# Side-chain substitutions in a minibinder against a bacterial PaaI family thioesterase

The target, a bacterial PaaI family thioesterase: MAREGLAPEYAARLAKVVEVTPFMRHLGMRLEEVSPGYARIRLPFRPENTTGGGVLHGGAIASLMDTAGAIAGWTTAEIGSPRYAGSTVSLTVNYLAPAASEDVVAEARLLRRGRELIYLDVRVFGDGQKLVGQGSMIYRIVERKE

The starting binder, 78 residues long: SNLTVKEEKEKIEKTIKELKDLEISESDFIIKVLNEFMKENGLDDDDSGYAPYYILLILEVIDELEKSDPNFEIKTKV

Backbone model:
């Protein structure tokens, strides 16, 4: 709904951040959906992102989760505030199933927003909604000091 | 730094205009604008915390330029 969604221009800019950021671009990440407190990011299958046997590398999964959480965190900065710095404080990853020769999708969801700290749930799915990974993230967004 | 948002946008706009004719990929252009803007303003941020913010701001300035000047063009791809 319009009142509950992000401004379309801001959503498009968040998608572009994923597209242009060197490491995200290198892995092939693509933002599929973003809304207040939520992001869904696809990592298309690429042989370069595997262990060498067609199974997606755990580092790629962690990087996808970090990115999804960060983008979800940045959805909170648009509302009522002009400028922020942001960084990941912590990321916990549980690797639950292999992803072999398949795309994976990370979904990050806001759990709680404090003054500076944003707590997120992040899950990674493969084909058929297979739960490939799960974890939590603390992302810090702080107002810029003058 | 002590820059206001308006001042940041003005400096970003200057950098965009200096670099718009390089004929590099859009992604490389945005990152080059980011790096040049941060260098010129002493933003030697030793973490990546400011990069997402400034990428968003650069994109906002590009949108504003394209809306206000139909002849404005960033030459992309080499």
């Amino acid at each position: 709904m319009a009142r509950e969604g992000l401004a379309p221009e801001y959503a498009a800019r968040l998608a572009k951040v994923v597209e242009v950021t060197p490491f995200m671009r290198h892995l092939g990440m693509r933002l599929e959906e973003v809304s207040p407190g939520y992001a869904r990011i696809r990592l298309p299958f690429r042989p370069e992102n595997t262990t060498g046997g067609g199974v997606l590398h755990g580092g790629a999964i962690a990087s996808l989760m970090d990115t999804a959480g960060a983008i979800a965190g940045w959805t909170t900065a648009e509302i009522g505030s002009p400028r922020y710095a942001g960084s990941t404080v912590s990321l916990t990853v549980n690797y639950l199933a292999p992803a072999a020769s398949e795309d994976v999708v990370a979904e990050a969801r806001l759990l709680r927003r404090g003054r500076e700290l944003i707590y997120l749930d992040v899950r990674v799915f493969g084909d058929g909604q297979k739960l490939v990974g799960q974890g939590s993230m603390i992302y810090r967004i702080v107002e810029r000091k003058e | 730094s002590n820059l206001t948002v308006k001042e940041e946008k003005e400096k970003i706009e200057k950098t965009i205009k200096e670099l718009k004719d390089l004929e590099i990929s859009e992604s490389d252009f945005i990152i080059k604008v980011l790096n040049e803007f941060m260098k010129e303003n002493g933003l030697d941020d030793d973490d990546s915390g400011y990069a997402p913010y400034y990428i968003l701001l650069i994109l906002e300035v590009i949108d504003e330029l394209e809306k206000s000047d139909p002849n404005f063009e960033i030459k992309t791809k080499v």

The site on the target combined a hydrophobic helical surface (Y10, L14, V17, V20, P22 and W74) with a charged border (R13, K16, E19 and R25). Beside it lay a loop from I79 to R83, a strand from Y84 to G86, and R144. The binder met this site mainly with its helices 2 and 3.

All structures and outcomes here came from computational prediction, not from measurement. Each mutant was made from the baseline, meaning the best design so far, and compared with it. Substitutions always refer to the binder.

## The target strand and the beginning of helix 3

The first mutant combined V5D with G49I, and predicted binding was reduced. In helix 1, V5 had rested against target R83, whereas aspartate only grazed that loop. In helix 3, G49 had made a backbone hydrogen bond to target G86, which isoleucine exchanged for side-chain contact with A85. A branched residue may have held the backbones apart, but either substitution could have been responsible. A new salt bridge from binder K67 to target E9 did not make up the difference.

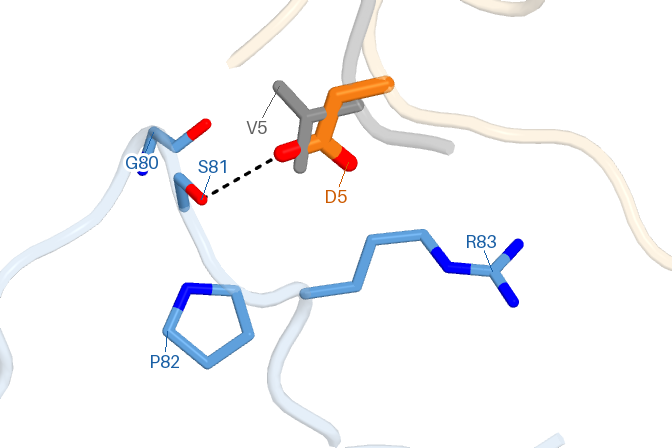
V5D beside target G80, S81, P82 and R83, with the old side chain in gray, the new one in orange and target residues in blue. Only one of the repeated predictions is pictured each time, with dashes for its possible hydrogen bonds; some don't hold up in repeat predictions, and the text doesn't count them.

With G49A, predicted binding was essentially unchanged. Alanine kept the backbone hydrogen bond to target G86, so there seemed to be room for a methyl group. The baseline retained glycine.

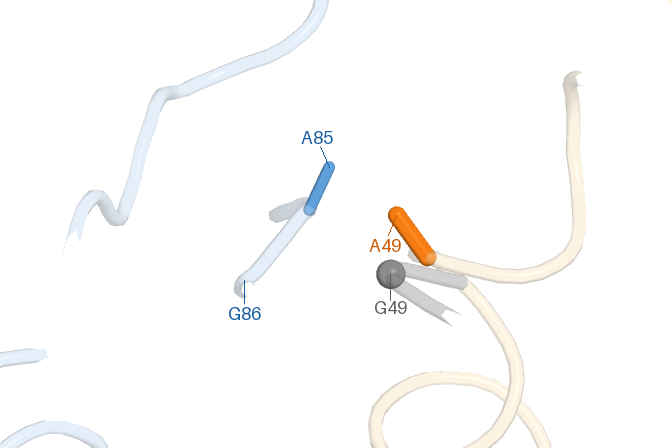
G49A next to target A85 and G86.

Pairing P52I with L59G, both in helix 3, also left predicted affinity about where it was. Proline had contacted target W74, and isoleucine reached V17 as well. Meanwhile, glycine gave up nearly all of leucine's contact with target R13 and K16. A gain may have offset a loss, though neither was tested alone, and neither was kept.

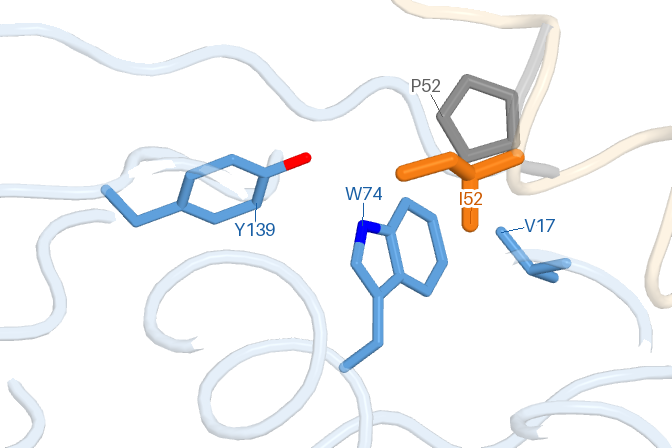
P52I with target V17, W74 and Y139.

## Helix 3 across the target's helical surface

When E8R and L56N were introduced together, the modelled interaction got much weaker. The complex could no longer be placed reliably, so the new contacts were unknown. E8, in helix 1, had made no consistent contact, while L56 had sat among target Y10, R13, L14, V17 and W74. Putting a polar amide into that largely hydrophobic pocket was the likelier cause.

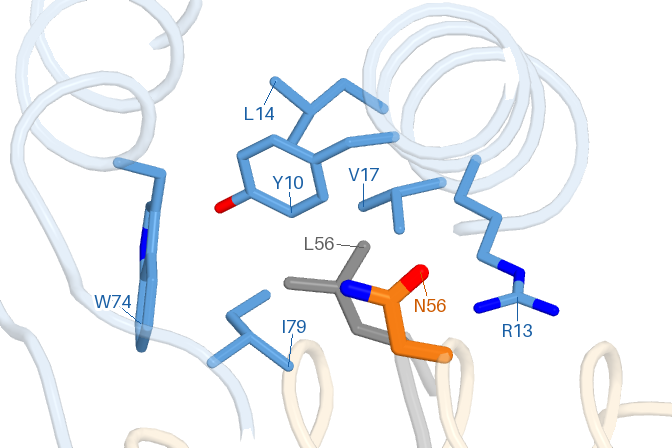
L56N among target Y10, R13, L14, V17, W74 and I79.

L59I was disfavored by the calculation. Isoleucine lay against target R13 and K16 just as leucine had, so the contacts did not explain the result. Branching close to the backbone makes isoleucine somewhat less suited to a helix, which may have contributed.

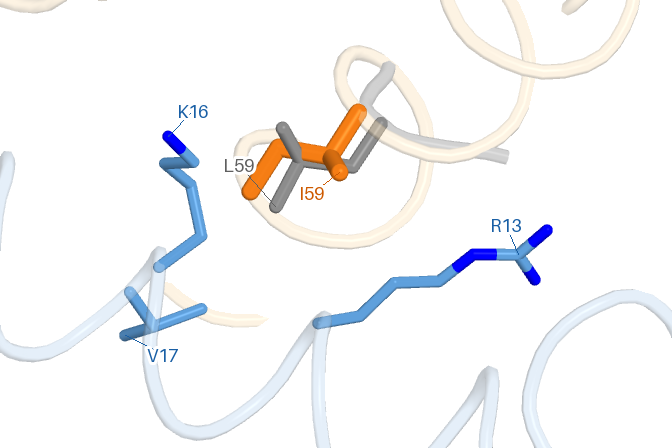
L59I alongside target R13, K16 and V17.

For Y54W with L56Q, predicted affinity was far lower. Y54, in helix 3, had only brushed target R144, and tryptophan found no consistent partner. Glutamine remained near the pocket residues but hardly engaged them. Binder Y53 also shifted from target W74 and Y84 to P82. The result again suggested a need for hydrophobic bulk at 56, although a contribution from the tryptophan could not be excluded.

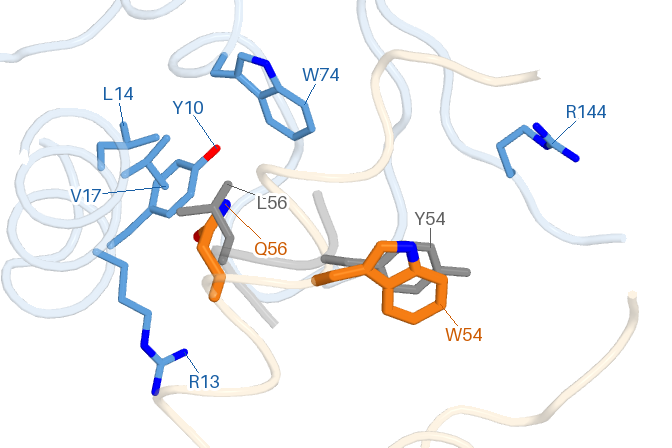
L56Q and Y54W with target Y10, R13, L14, V17, W74 and R144.

The single substitution L59F made the modelled interaction weaker. Phenylalanine preserved the contacts with target R13 and K16 and extended to V20. Touching more of the target was therefore not enough, perhaps because a rigid ring fitted these flexible side chains less well than leucine.

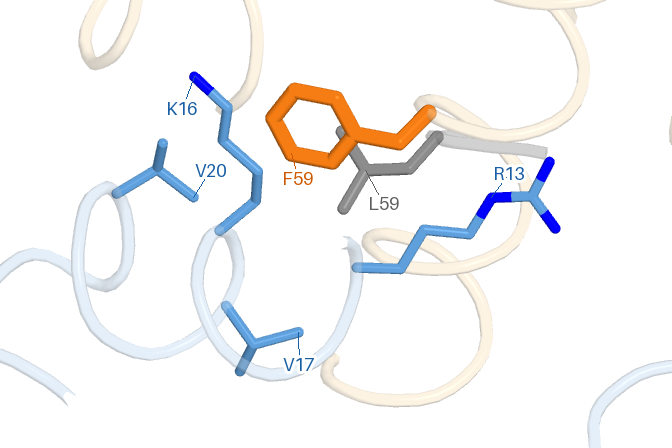
L59F near target R13, K16, V17 and V20.

Combining K9R with L59E reduced predicted binding. Position 9, in helix 1, went from no consistent contact to a faint one with target G80. Glutamate at 59 lay against target R13 and K16 but formed no salt bridge with either. This position may have faced the hydrocarbon stems of those residues, where an opposite charge would offer little, though the glutamate was not tested alone.

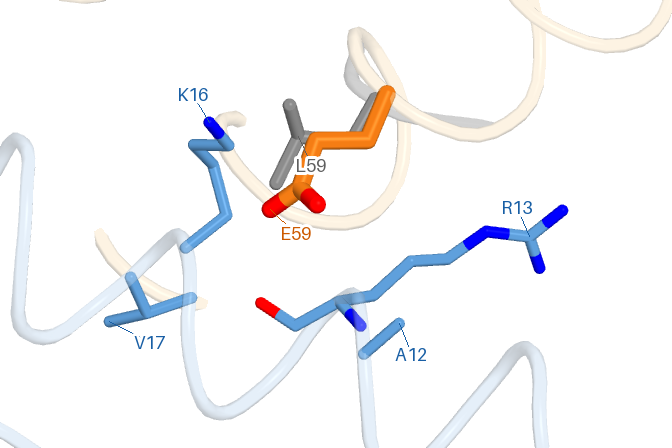
L59E beside target A12, R13, K16 and V17.

Y53E made little difference to predicted affinity and was not adopted. The tyrosine had lain against target W74, R83 and Y84, while glutamate touched W74 and A85. Elsewhere, binder E60 gained a salt bridge to target R83 and binder T4 met target E146, while binder Y50 lost R144. These rearrangements may have compensated for the missing ring.

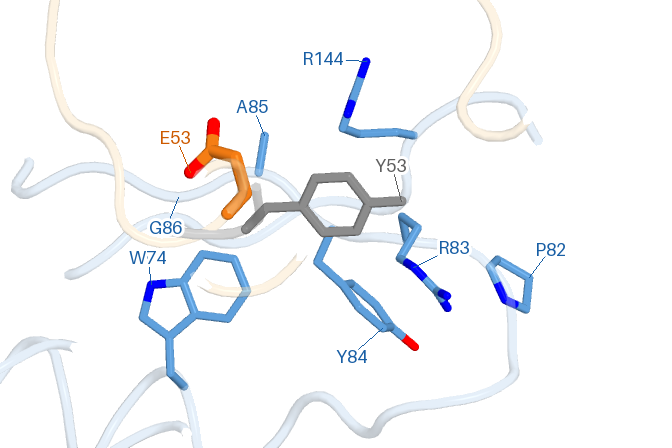
Y53E with target W74, R83, Y84, A85 and neighboring residues.

The mutant carrying L56H and E60D was strongly disfavored by the calculation. Histidine contacted only target R13, leaving the hydrophobic part of the pocket. Aspartate kept the salt bridge to R13 but lost glutamate's packing against it. Binder Y53 also came away from target W74, and binder I55 from V17. This was the third polar replacement of L56 to accompany a large drop, which pointed to that leucine even though each had a partner substitution.

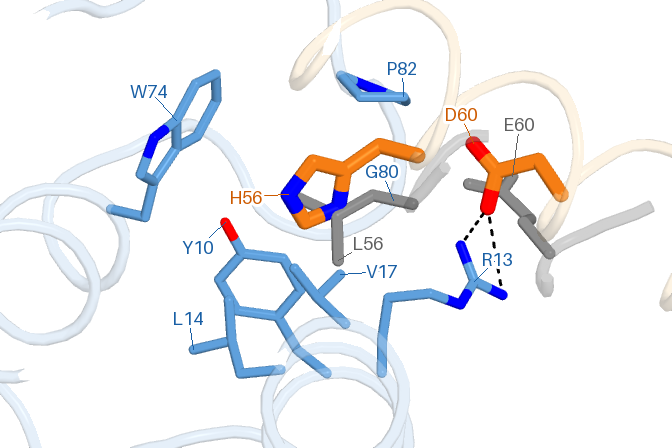
L56H and E60D with target Y10, R13, L14, V17, W74, G80 and P82.

## The N-terminus, helix 2 and both ends of the helix 3 face

N2S left predicted binding unchanged, so the starting sequence remained the baseline. Both residues at this loop position merely skimmed target E146. Binder Y53 lost its contact with target W74 here too, suggesting that this loss alone did not explain the earlier large drops.

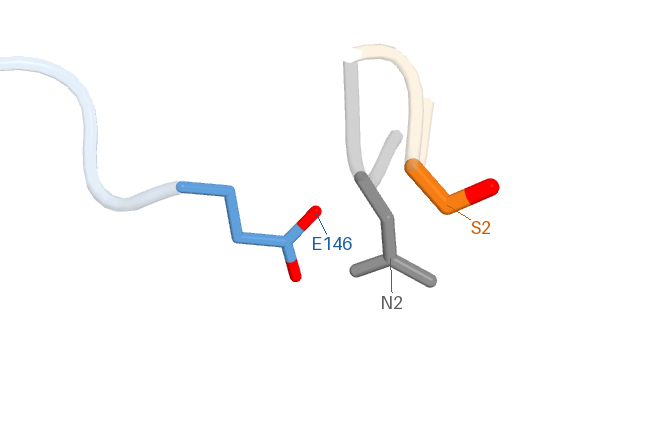
N2S near target E146.

With S27A and P52M together, predicted binding was improved, and this mutant became the new baseline. In helix 2, alanine touched target V20 and R25 as serine had, but it is less polar and favors a helix more. Methionine kept proline's contact with target W74 and added V17, plausibly filling more of the hydrophobic space between them. Isoleucine had reached the same residues without a net gain, but in the company of L59G. The credit could not be divided between the alanine and the methionine.

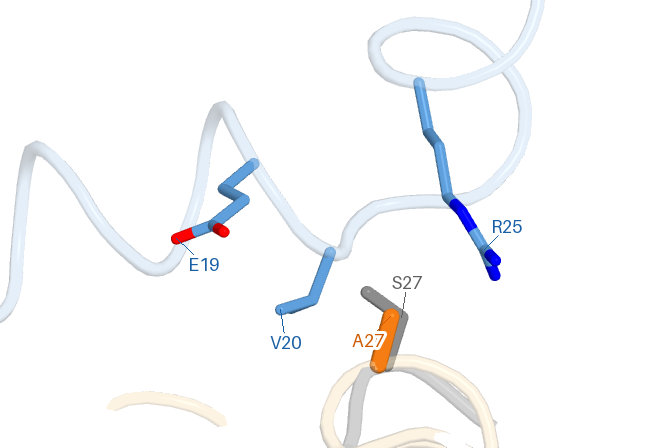
S27A beside target E19, V20 and R25.

Predicted affinity was lower for E60D with D63N, both in helix 3. In this baseline, E60 lay against target R13 and D63 formed a salt bridge with it. Aspartate at 60 kept the contact and made a salt bridge of its own, but the neutral asparagine at 63 only grazed target E9 and R13. The arginine may have been better served by two acidic neighbors, or by the longer glutamate.

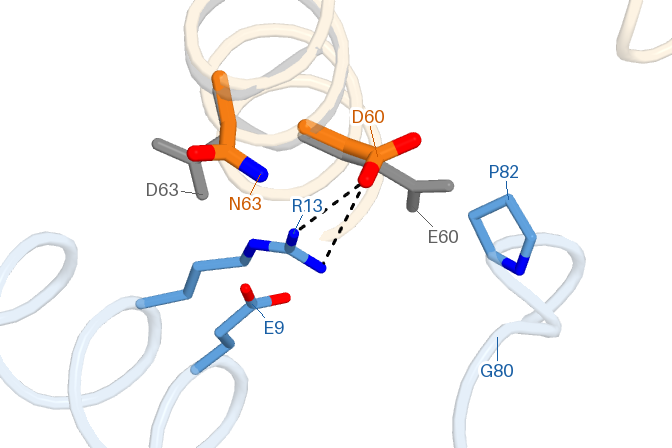
E60D and D63N with target E9, R13, G80 and P82.

The calculation neither favored nor disfavored L3I, and it was not kept. This loop residue traded a marginal contact with target R144 for one with R83. Binder V5 moved from target R83 to G80 and S81, binder Y53 gained I79, and binder E8 lost a salt bridge to R144. The contacts near the N-terminus thus seemed fairly interchangeable.

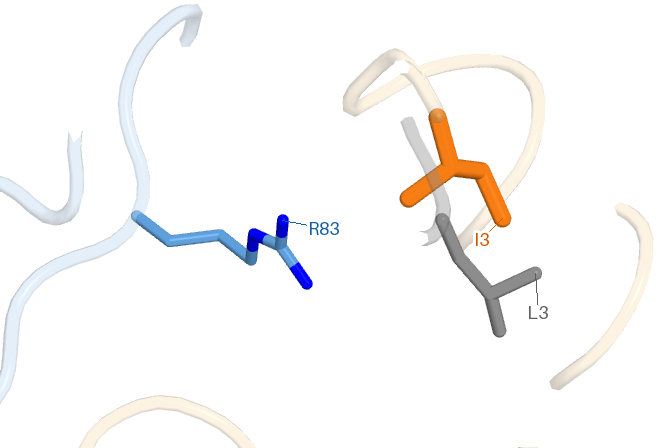
L3I next to target R83.

After G49S, the modelled interaction was about as strong as before, and glycine stayed. Like alanine, serine preserved the backbone hydrogen bond to target G86. Small residues appeared to be compatible with this close approach to the strand.

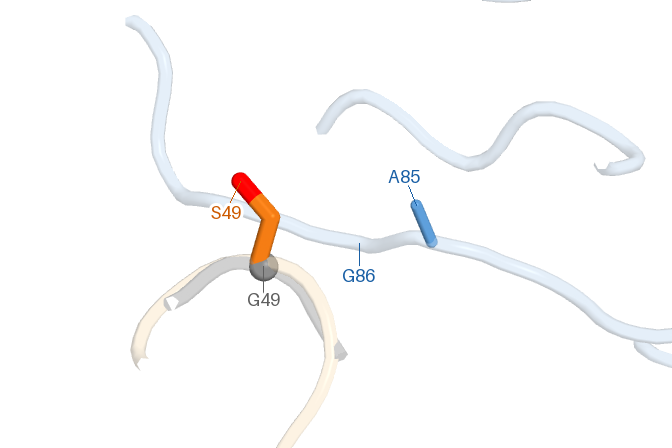
G49S beside target A85 and G86.

## The surface around target V17 and V20, and binder helix 1

M52Q combined with L59N sharply reduced predicted binding. Methionine had contacted target V17 and W74, and leucine R13 and K16, but the mutant gave no dependable binding geometry. Both substitutions put amides where nonpolar side chains had been. Since glycine at 59 had been tolerated alongside a hydrophobic residue at 52, the glutamine was a reasonable suspect, though the two losses may have acted together.

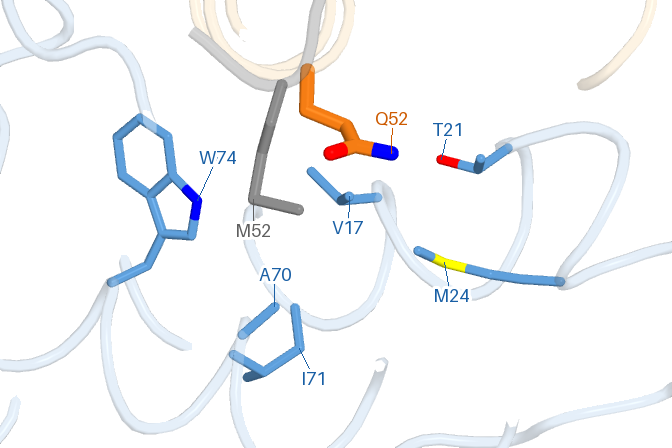
M52Q among target V17, T21, M24, A70, I71 and W74.

Predicted affinity held steady with I31M, which was not carried forward. Methionine covered target V20 and P22 from helix 2 just as isoleucine had, suggesting that either hydrophobic shape would serve. A new backbone hydrogen bond from binder L3 to target R83 brought no evident benefit.

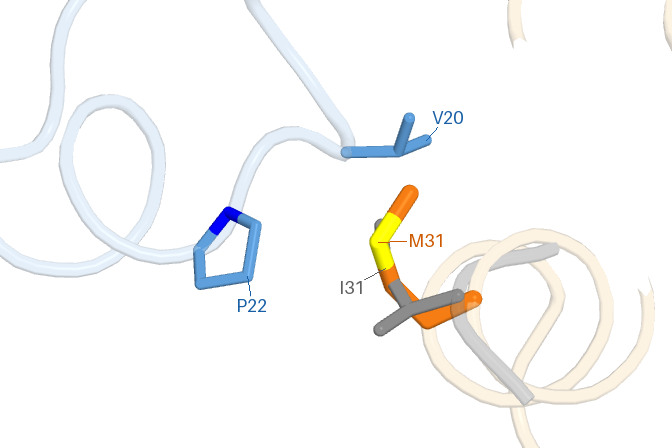
I31M against target V20 and P22.

I55L made the modelled interaction stronger and was taken into the baseline. In the preceding baseline, this helix 3 isoleucine had contacted only target V17, whereas leucine reached both V17 and V20. Binder Y53 and L57 also gained contact with target I79, and binder V5 shifted from R83 to G80. Binder E8 lost its salt bridge to target R144, and binder E26 its packing on K16. With the same size and hydrophobicity but a different branch point, leucine probably let the helix seat better.

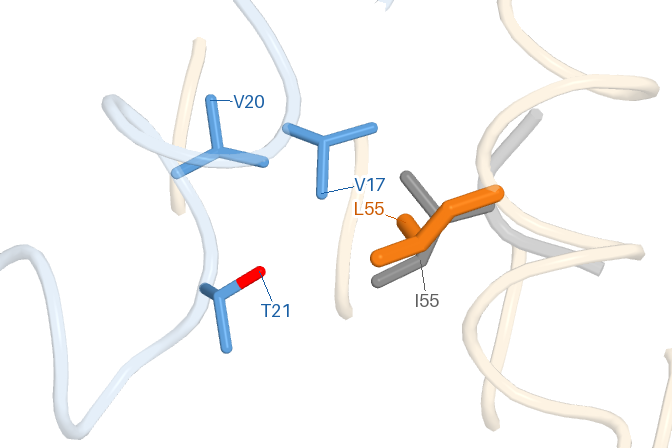
I55L with target V17, V20 and T21.

K20S had no appreciable effect on predicted binding and was left out. Neither lysine nor serine at this helix 1 position made consistent contact with the target. Binder E8 lost its packing on target R83, at no apparent cost.

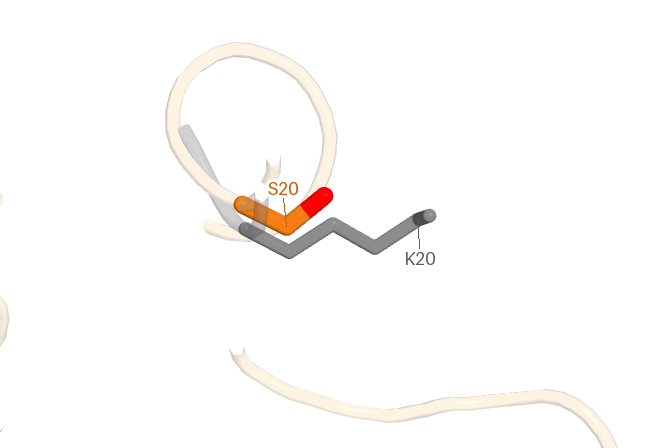
K20S, with no target residue close enough to be drawn.

## The whole interface

The best design overall carried S27A, P52M and I55L. Its predicted binding was much stronger than that of the starting binder, and its interface was modelled with confidence.

Its sequence: SNLTVKEEKEKIEKTIKELKDLEISEADFIIKVLNEFMKENGLDDDDSGYAMYYLLLILEVIDELEKSDPNFEIKTKV

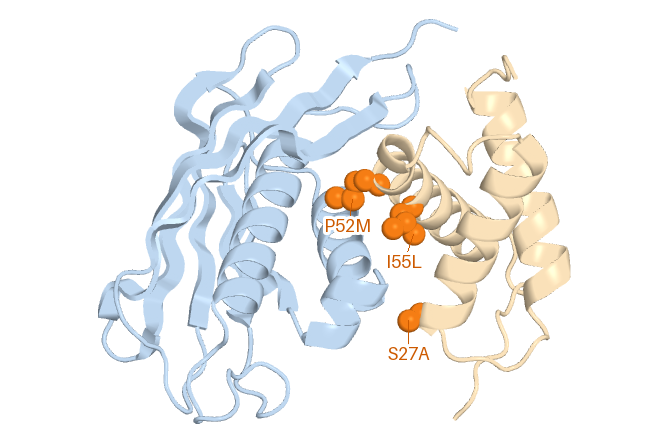
The final complex, with the target in pale blue, the binder in pale orange and the side chains that differ from the start as orange spheres.

Above all, the predictions favored a hydrophobic face on binder helix 3. L56 filled the pocket around target Y10, L14, V17 and W74, M52 lay against V17 and W74, and L55 spanned V17 and V20. Every mutant with a polar replacement at 52 or 56 had much lower predicted affinity, although all of them carried a second substitution. At binder position 59, against target R13 and K16, leucine was preferred to isoleucine or phenylalanine, and the pairs that brought in glutamate or asparagine were also disfavored.

Around that core, the favored design had acidic residues at 60 and 63 for target R13, with E26 and D28 pairing with target K16 and R25. It placed alanine at 27 and a hydrophobic residue at 31 over target V20. At 49, glycine, alanine and serine all preserved the backbone hydrogen bond to target G86, which was lost in the mutant carrying isoleucine. Binder positions 2, 3, 20 and 53 tolerated the replacements tried. The predictions argued mainly against putting polar groups into the hydrophobic core, and against assuming that a larger side chain or an opposite charge would help simply by being close.